The starting design was a 93-residue helical minibinder set against a DUF493 domain-containing protein from Desulfovibrionaceae. Its second helix and the preceding loop lay across the target's strands, while its third helix reached the target's helices.

Target sequence: MNDCYEKLQQTLEQCESWPCDYCFKFIVPTPHLPVLLELFQGFEVSTRESANGRYTSITANASMEEATAVVAVYRQAATIPGVISL

Starting binder: MIEKLREFLRKMARKQVEIMTDIDDDDFDDLLDELEDFVDDKLEDYESTRSYKELITFFYTTYGIVSDYIGEDYMDEMEELIEKFFDFVRNNR

Predicted starting complex, target first:
Amino acid sequence: MNDCYEKLQQTLEQCESWPCDYCFKFIVPTPHLPVLLELFQGFEVSTRESANGRYTSITANASMEEATAVVAVYRQAATIPGVISL
Amino acid sequence: MIEKLREFLRKMARKQVEIMTDIDDDDFDDLLDELEDFVDDKLEDYESTRSYKELITFFYTTYGIVSDYIGEDYMDEMEELIEKFFDFVRNNR
């Protein structure tokens, strides 16, 4: 699990010029949405509930200064039970 | 190459939804449709702009989540496919 984030960081450093615009997308159980939203304070955020509202998808856009900042978001999101990180 | 990546990522998206607990059929179908649309959209973005940062992120986050729930053969397939994708990107600018 943790090794994939180091590979992700290395790949993002190679494939992109920083800073760049990044589009984050996550799906979480709806009761956990407030915890995830704390990661995106200051971001441009939109949300959509699933058909029966048990899950919510989040799209968040921001200019990110470096690959480590992107990876930090994913590392923090991974602690949320039931999160799908996109 | 792109169609192999699409098929693999869609398969992994289905497995991610399958491991969710307390999901009903309507939410399952809705979330699966959304994940498949994400994969299609990001592959289309790659084809039009050559940007692949969100695709590669999904690949690695999927790897981390499904590794606990699928066999090592899928992990080897993922690693081989990502290496081939990078070679494809470098050779097809």

The binder's acidic D24, D30 and E34 paired with the target's basic R54, R48 and K25, and its L31, L35 and F38 covered a hydrophobic patch around target I27 and L86. Each round mutated the template, meaning the best design so far. Mutated residues below are the binder's, and the partners they touch are the target's. All structures and changes in binding were computed, and none was checked by experiment.

Round 1 made D27E and K53D. D27 had hydrogen-bonded to the target's S50–N52 loop, and K53 had rested on E16, C20 and Y22. With both in place, predicted binding fell sharply. E27 still reached the loop and paired with R54, but D53 lost the lysine's contacts and sat near E16, so charge repulsion probably contributed.

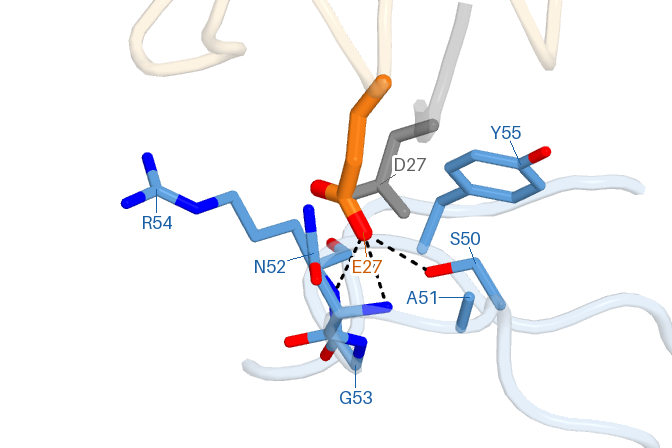
D27E beside target S50 to Y55, with the old side chain gray, the new one orange and target residues blue. Each close-up shows one of several predicted models, with close polar atoms joined by dashes; a bond that most other predictions lack is treated as absent in the text.

Round 2 combined E34W, T61M and G64E. E34 had formed salt bridges with K25 and R48, T61 had met Y74 and S85, and G64 had grazed M1 and C4. The variant was expected to bind more strongly, and it became the template. W34 spread over I27, R48 to S50 and Y55 to S57, M61 added Y5, and E64 settled against C4. Covering the strands with a broad ring may have outweighed the lost salt bridges, though no mutation was tested alone.

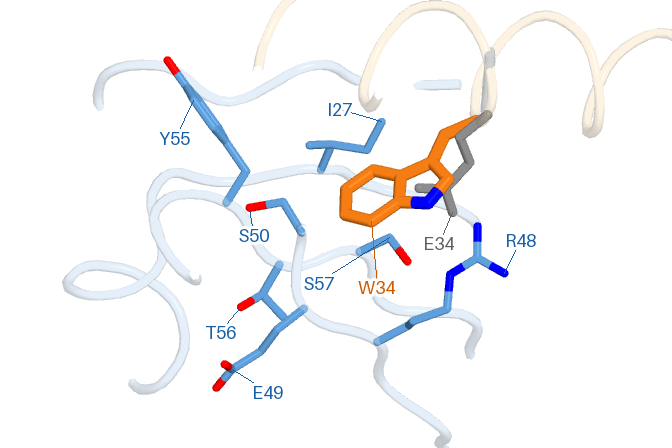
E34W with target I27, R48 to S50 and Y55 to S57.

Round 3 tried I56V, T57D and R90L. I56 had touched T11 and C15, T57 had met L8 and Y74 and hydrogen-bonded to Y22, and R90 had brushed Q14. Adding these was predicted to make binding much weaker. V56 traded C15 for L8. D57 hydrogen-bonded to Y22 and Y74, which perhaps did not repay the cost of burying a charge.

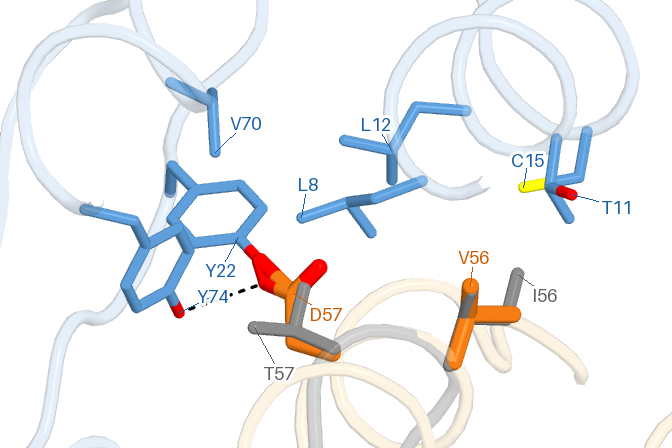
T57D and I56V among target L8, T11, C15, Y22 and Y74.

Round 4 brought I56L, M61I and F86R. I56 had lain against T11 and C15, M61 against Y5, Y74 and S85, and F86 only lightly against T11. Afterward, the modelled binder held far more loosely. L56 lost C15, I61 exchanged S85 for L8, and R86 stayed peripheral. Helix 3 remained hydrophobic at both positions, so side-chain shape may have mattered.

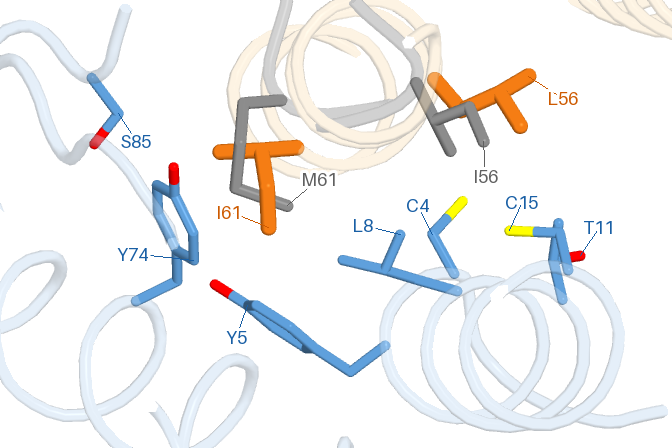
M61I and I56L among target Y5, L8, T11, C15, Y74 and S85.

Round 5 changed aromatics with Y52W, F58H and Y60F. Y52 had touched C15, F58 had touched L86, and Y60 had lain along K7, L8 and T11. With these in place, computed binding dropped steeply. W52 had no lasting partner, H58 kept L86, and F60 gained C4 but, lacking a hydroxyl, lost a hydrogen bond to T11. That loss, or a more polar ring beside L86, could have contributed.

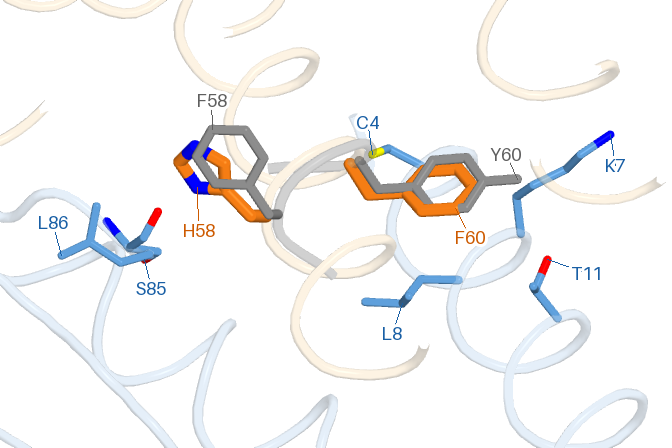
Y60F and F58H with target C4, K7, L8, T11 and L86.

Round 6 made D27G and D30V. D27 had paired with R54 and touched Y55, while D30 had met S50 and the backbone of A51. This variant was predicted to bind more weakly than the template. Both new residues only skimmed the target, suggesting that the aspartates' polar contacts had helped seat helix 2.

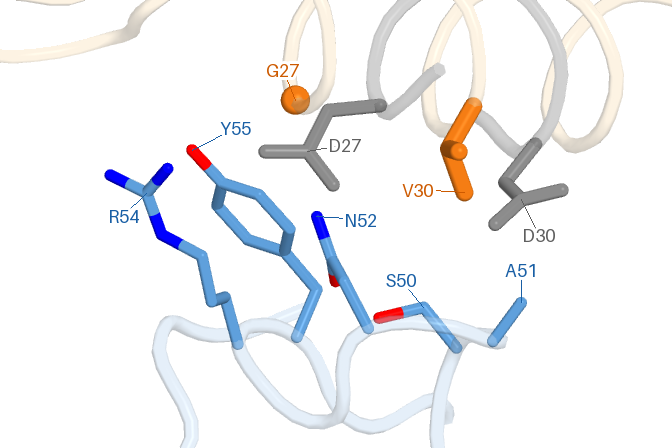
D27G and D30V beside target S50, A51, N52, R54 and Y55.

Round 7 combined E54Y, T57G and F85Y. E54 had engaged Y22 and C23, T57 had sat among L8, Y22 and Y74, and F85 had lacked a regular partner. Adding them was expected to weaken binding. Y54 preserved the glutamate's contacts, G57 merely grazed L8, and Y85 stayed clear. Binder K53 lost its hold on target C20 and D21, a possible indirect cost.

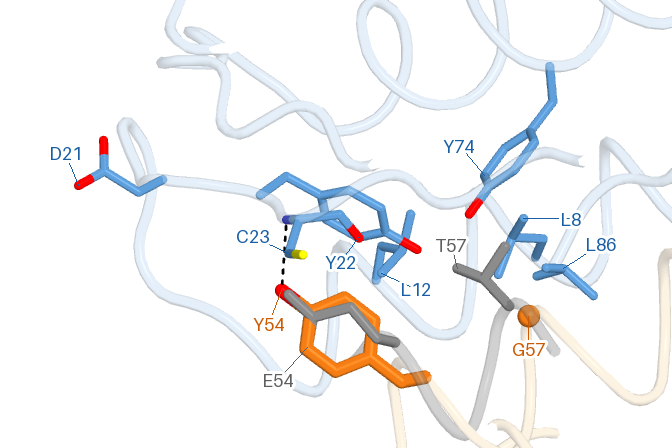
E54Y and T57G among target L8, D21, Y22, C23 and Y74.

Round 8 tried Q16W and Y52W. Q16 had brushed I84 and L86, and Y52 had leaned on C15. After the change, the binder was predicted to bind more loosely. W16 covered I84 to L86, but W52 left C15, and binder D27 lost its salt bridge to target R54. The new packing apparently could not offset the losses.

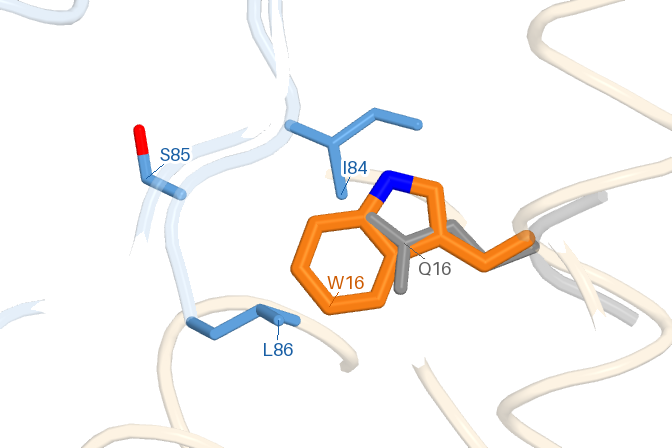
Q16W with target I84, S85 and L86.

Round 9 brought W34K, L35V and F86D. W34 had covered the strands, L35 had touched L86, and F86 had skimmed T11. With these in place, modelled binding fell. V35 kept L86 and D86 held nothing, while K34 gave up the ring's packing and put a positive charge near R48, the likeliest cause.

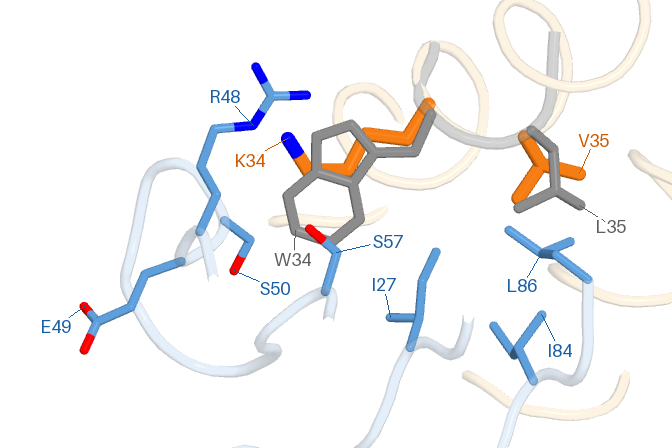
W34K and L35V among target I27, R48, S57, I84 and L86.

Round 10 made W34Y and Y60R. W34 had spanned the surface around I27, R48 and Y55, and Y60 had lined K7, L8 and T11. The variant was expected to show much weaker binding than the template. Y34 shifted toward K25 and L86, away from R48 to S50. R60 kept the hydrogen bond to T11 but lost L8, so lost packing at either site may explain the result.

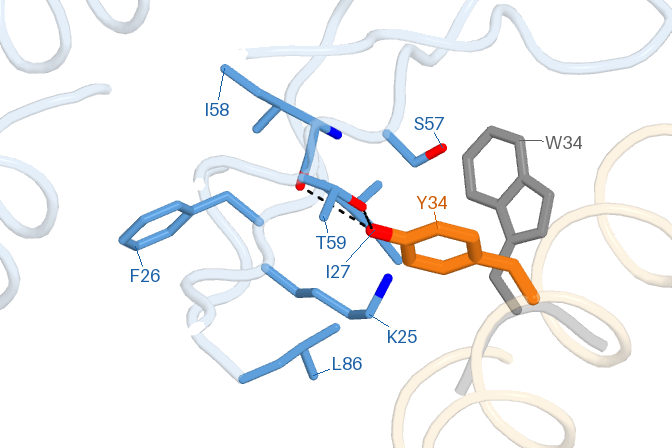
W34Y with target K25, I27, S57, I58 and L86.

Round 11 paired Y52W with F58W, at positions that had touched C15 and L86 respectively. Adding the tryptophans was computed to make binding weaker. Both kept those partners, and W52 added T11. However, binder I56 lost target C15 and binder W34 lost target Y55, hinting that the extra bulk disturbed the fit elsewhere.

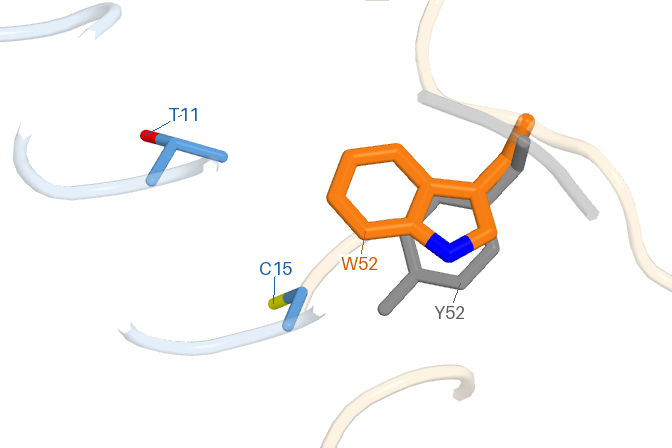
Y52W with target T11 and C15.

Round 12 tried D30H and K53Y. D30 had met S50 and A51, and K53 had lain on E16, C20 and Y22 while hydrogen-bonding to the backbone of D21. Afterward, the predicted grip was far looser. H30 touched only A51 and Y53 only Y22, and binder E54 lost target Y22 and C23. A rigid ring probably could not replace lysine's flexible reach and charged tip.

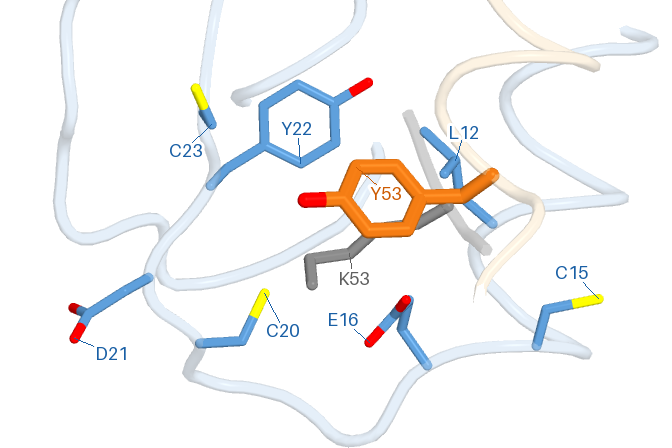
K53Y among target E16, C20, D21, Y22 and C23.

Round 13 combined D24S, F38A and M61T. D24 had paired with R54, F38 had covered K25 and L86, and M61 had reached Y5, Y74 and S85. With these in place, predicted binding declined. S24 offered R54 a hydrogen bond instead of a salt bridge, A38 kept only L86, and T61 only Y74. The smaller side chains presumably left the interface underfilled.

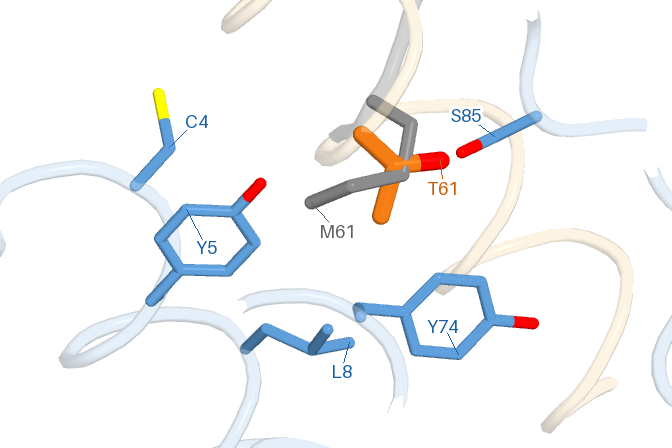
M61T with target C4, Y5, L8, Y74 and S85.

Round 14 brought D30L, F38W and K53Y. D30 had bonded to the backbone of A51, F38 had met K25 and L86, and K53 had stretched between E16 and Y22. The variant was expected to bind far more weakly. L30 touched S50 without that bond, and W38 kept both partners. Y53 again held only Y22 while binder E54 lost contacts, which cast further suspicion on the tyrosine.

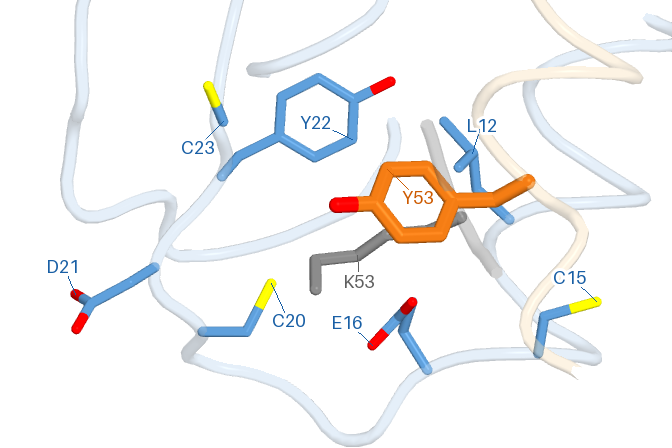
K53Y beside target C15, E16 and C20 to C23.

Round 15 made D27E, T57Q and F58Y. D27 had engaged R54 and Y55, T57 had hydrogen-bonded to Y22, and F58 had rested on L86. Adding these was predicted to weaken binding. E27 exchanged its salt bridge for hydrogen bonds to S50 and N52, Q57 bonded to the backbone of L86 instead of Y22, and Y58 kept L86. The longer side chains may have shifted the fit, since binder K53 also lost target C20 and D21.

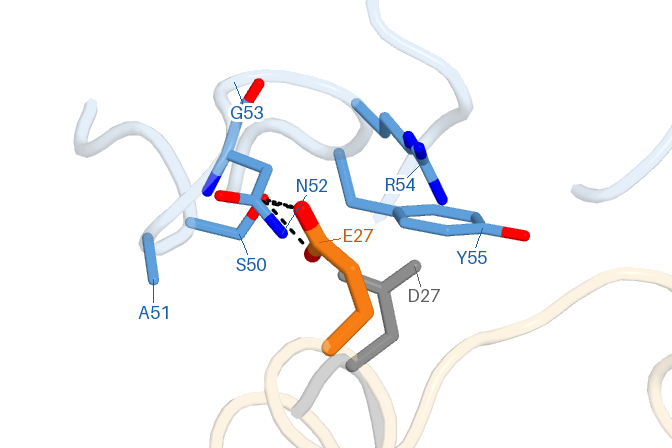
D27E with target S50, N52, R54 and Y55.

Round 16 tried D24G and T57G. D24 had paired with R54, and T57 had contacted L8, Y22 and Y74. After both, the binder was expected to bind about as before, and the template was kept. Neither glycine made firm contact, but binder D25 took up a salt bridge with target R54, possibly compensating. The contacts did not explain why losing T57 was tolerated.

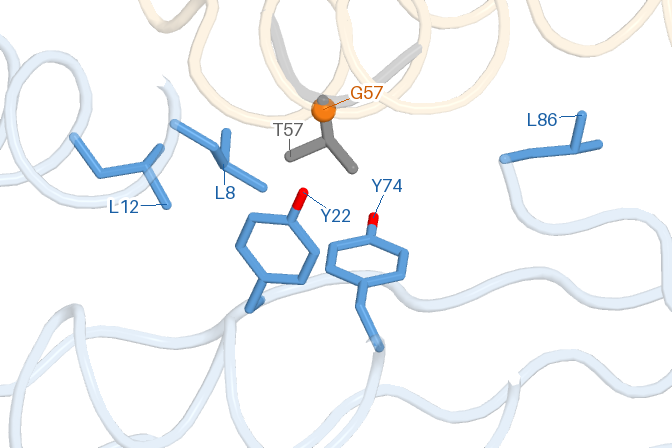
T57G among target L8, L12, Y22, Y74 and L86.

Round 17 paired Y52V with Y63R. Y52 had leaned on C15, and Y63 had lacked a lasting partner. With these in place, predicted binding rose greatly, and the variant became the template. V52 only brushed C15 and R63 held nothing, so their own contacts did not explain the gain. Elsewhere, binder S51, I56 and R90 gained target E16, L12 and Q14 respectively. A smaller residue at 52 may have let them settle closer, although Y63R could also have contributed.

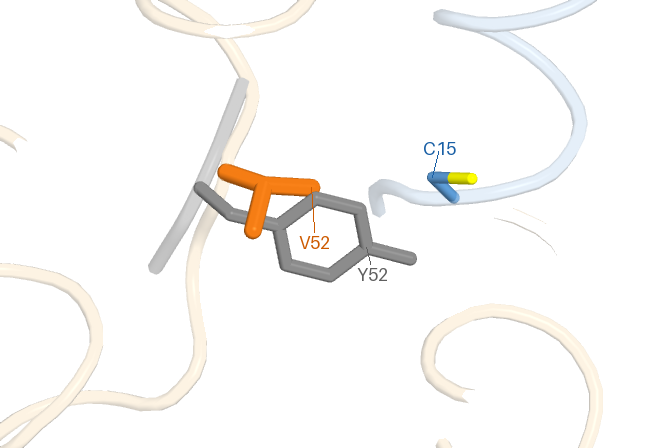
Y52V with target C15.

Round 18 made I56F and E64N. I56 had nestled among T11, L12 and C15, and E64 had touched C4. This variant was predicted to bind much more weakly than the new template. F56 kept only T11, N64 just grazed C4, and binder S51 lost target E16. The ring was probably too large for the isoleucine's niche.

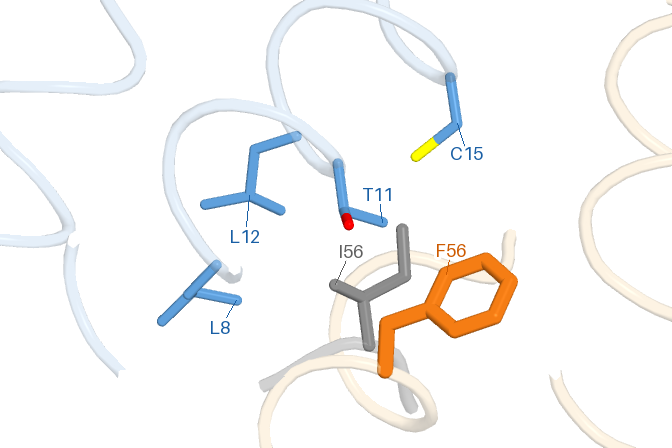
I56F among target L8, T11, L12 and C15.

Round 19 tried L31Q and F38A. L31 had covered I27 and Y55, and F38 had covered K25 and L86. Adding them was expected to make binding weaker. Q31 kept both partners, A38 scarcely reached L86, and binder D24 and D27 lost their salt bridges to target R54. A polar amide and a lone methyl likely shielded the hydrophobic patch less well.

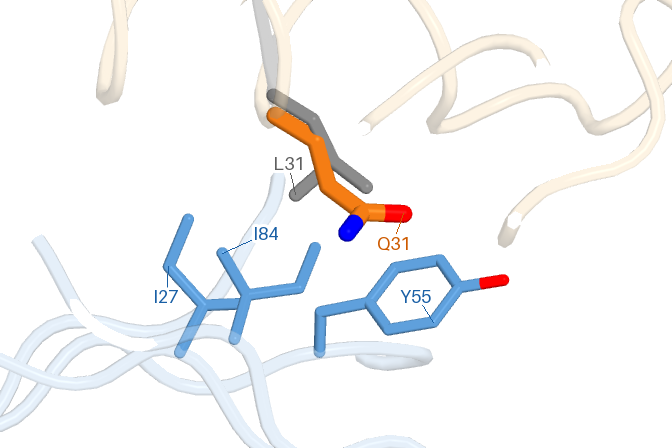
L31Q with target I27, Y55 and I84.

The best design overall came from round 17 and carried E34W, Y52V, T61M, Y63R and G64E. It was predicted to bind far better than the start, with a confidently modelled interface.

Final binder: MIEKLREFLRKMARKQVEIMTDIDDDDFDDLLDWLEDFVDDKLEDYESTRSVKELITFFYMTREIVSDYIGEDYMDEMEELIEKFFDFVRNNR

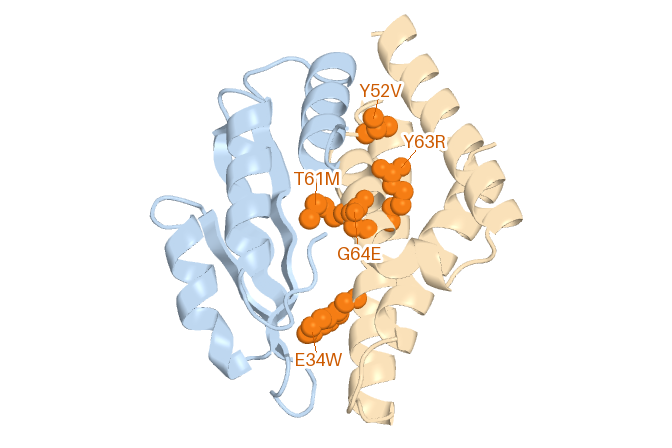
The final complex, with the target pale blue, the binder pale orange and side chains that differ from the start as orange spheres.

Because mutations always came in groups, the lessons for single positions remained inferences. Over the target's strands, the predictions favored a broad tryptophan at binder position 34, with hydrophobic L31, L35 and F38 covering the patch around target I27 and L86. Nearby they favored aspartates, with binder D27 facing target R54 and binder D30 meeting the backbone of target A51.

Along binder helix 3, they favored lysine at 53 near target E16, isoleucine at 56 against target T11, L12 and C15, tyrosine at 60 for both packing and hydrogen bonding, and methionine at 61 reaching target Y5. A small valine at 52, together with arginine at 63, accompanied the largest predicted gain. The predictions argued against tryptophan at 52, an acid or a ring at 53, lysine at 34, aspartate at 57, alanine at 38, and even conservative changes of shape at 56.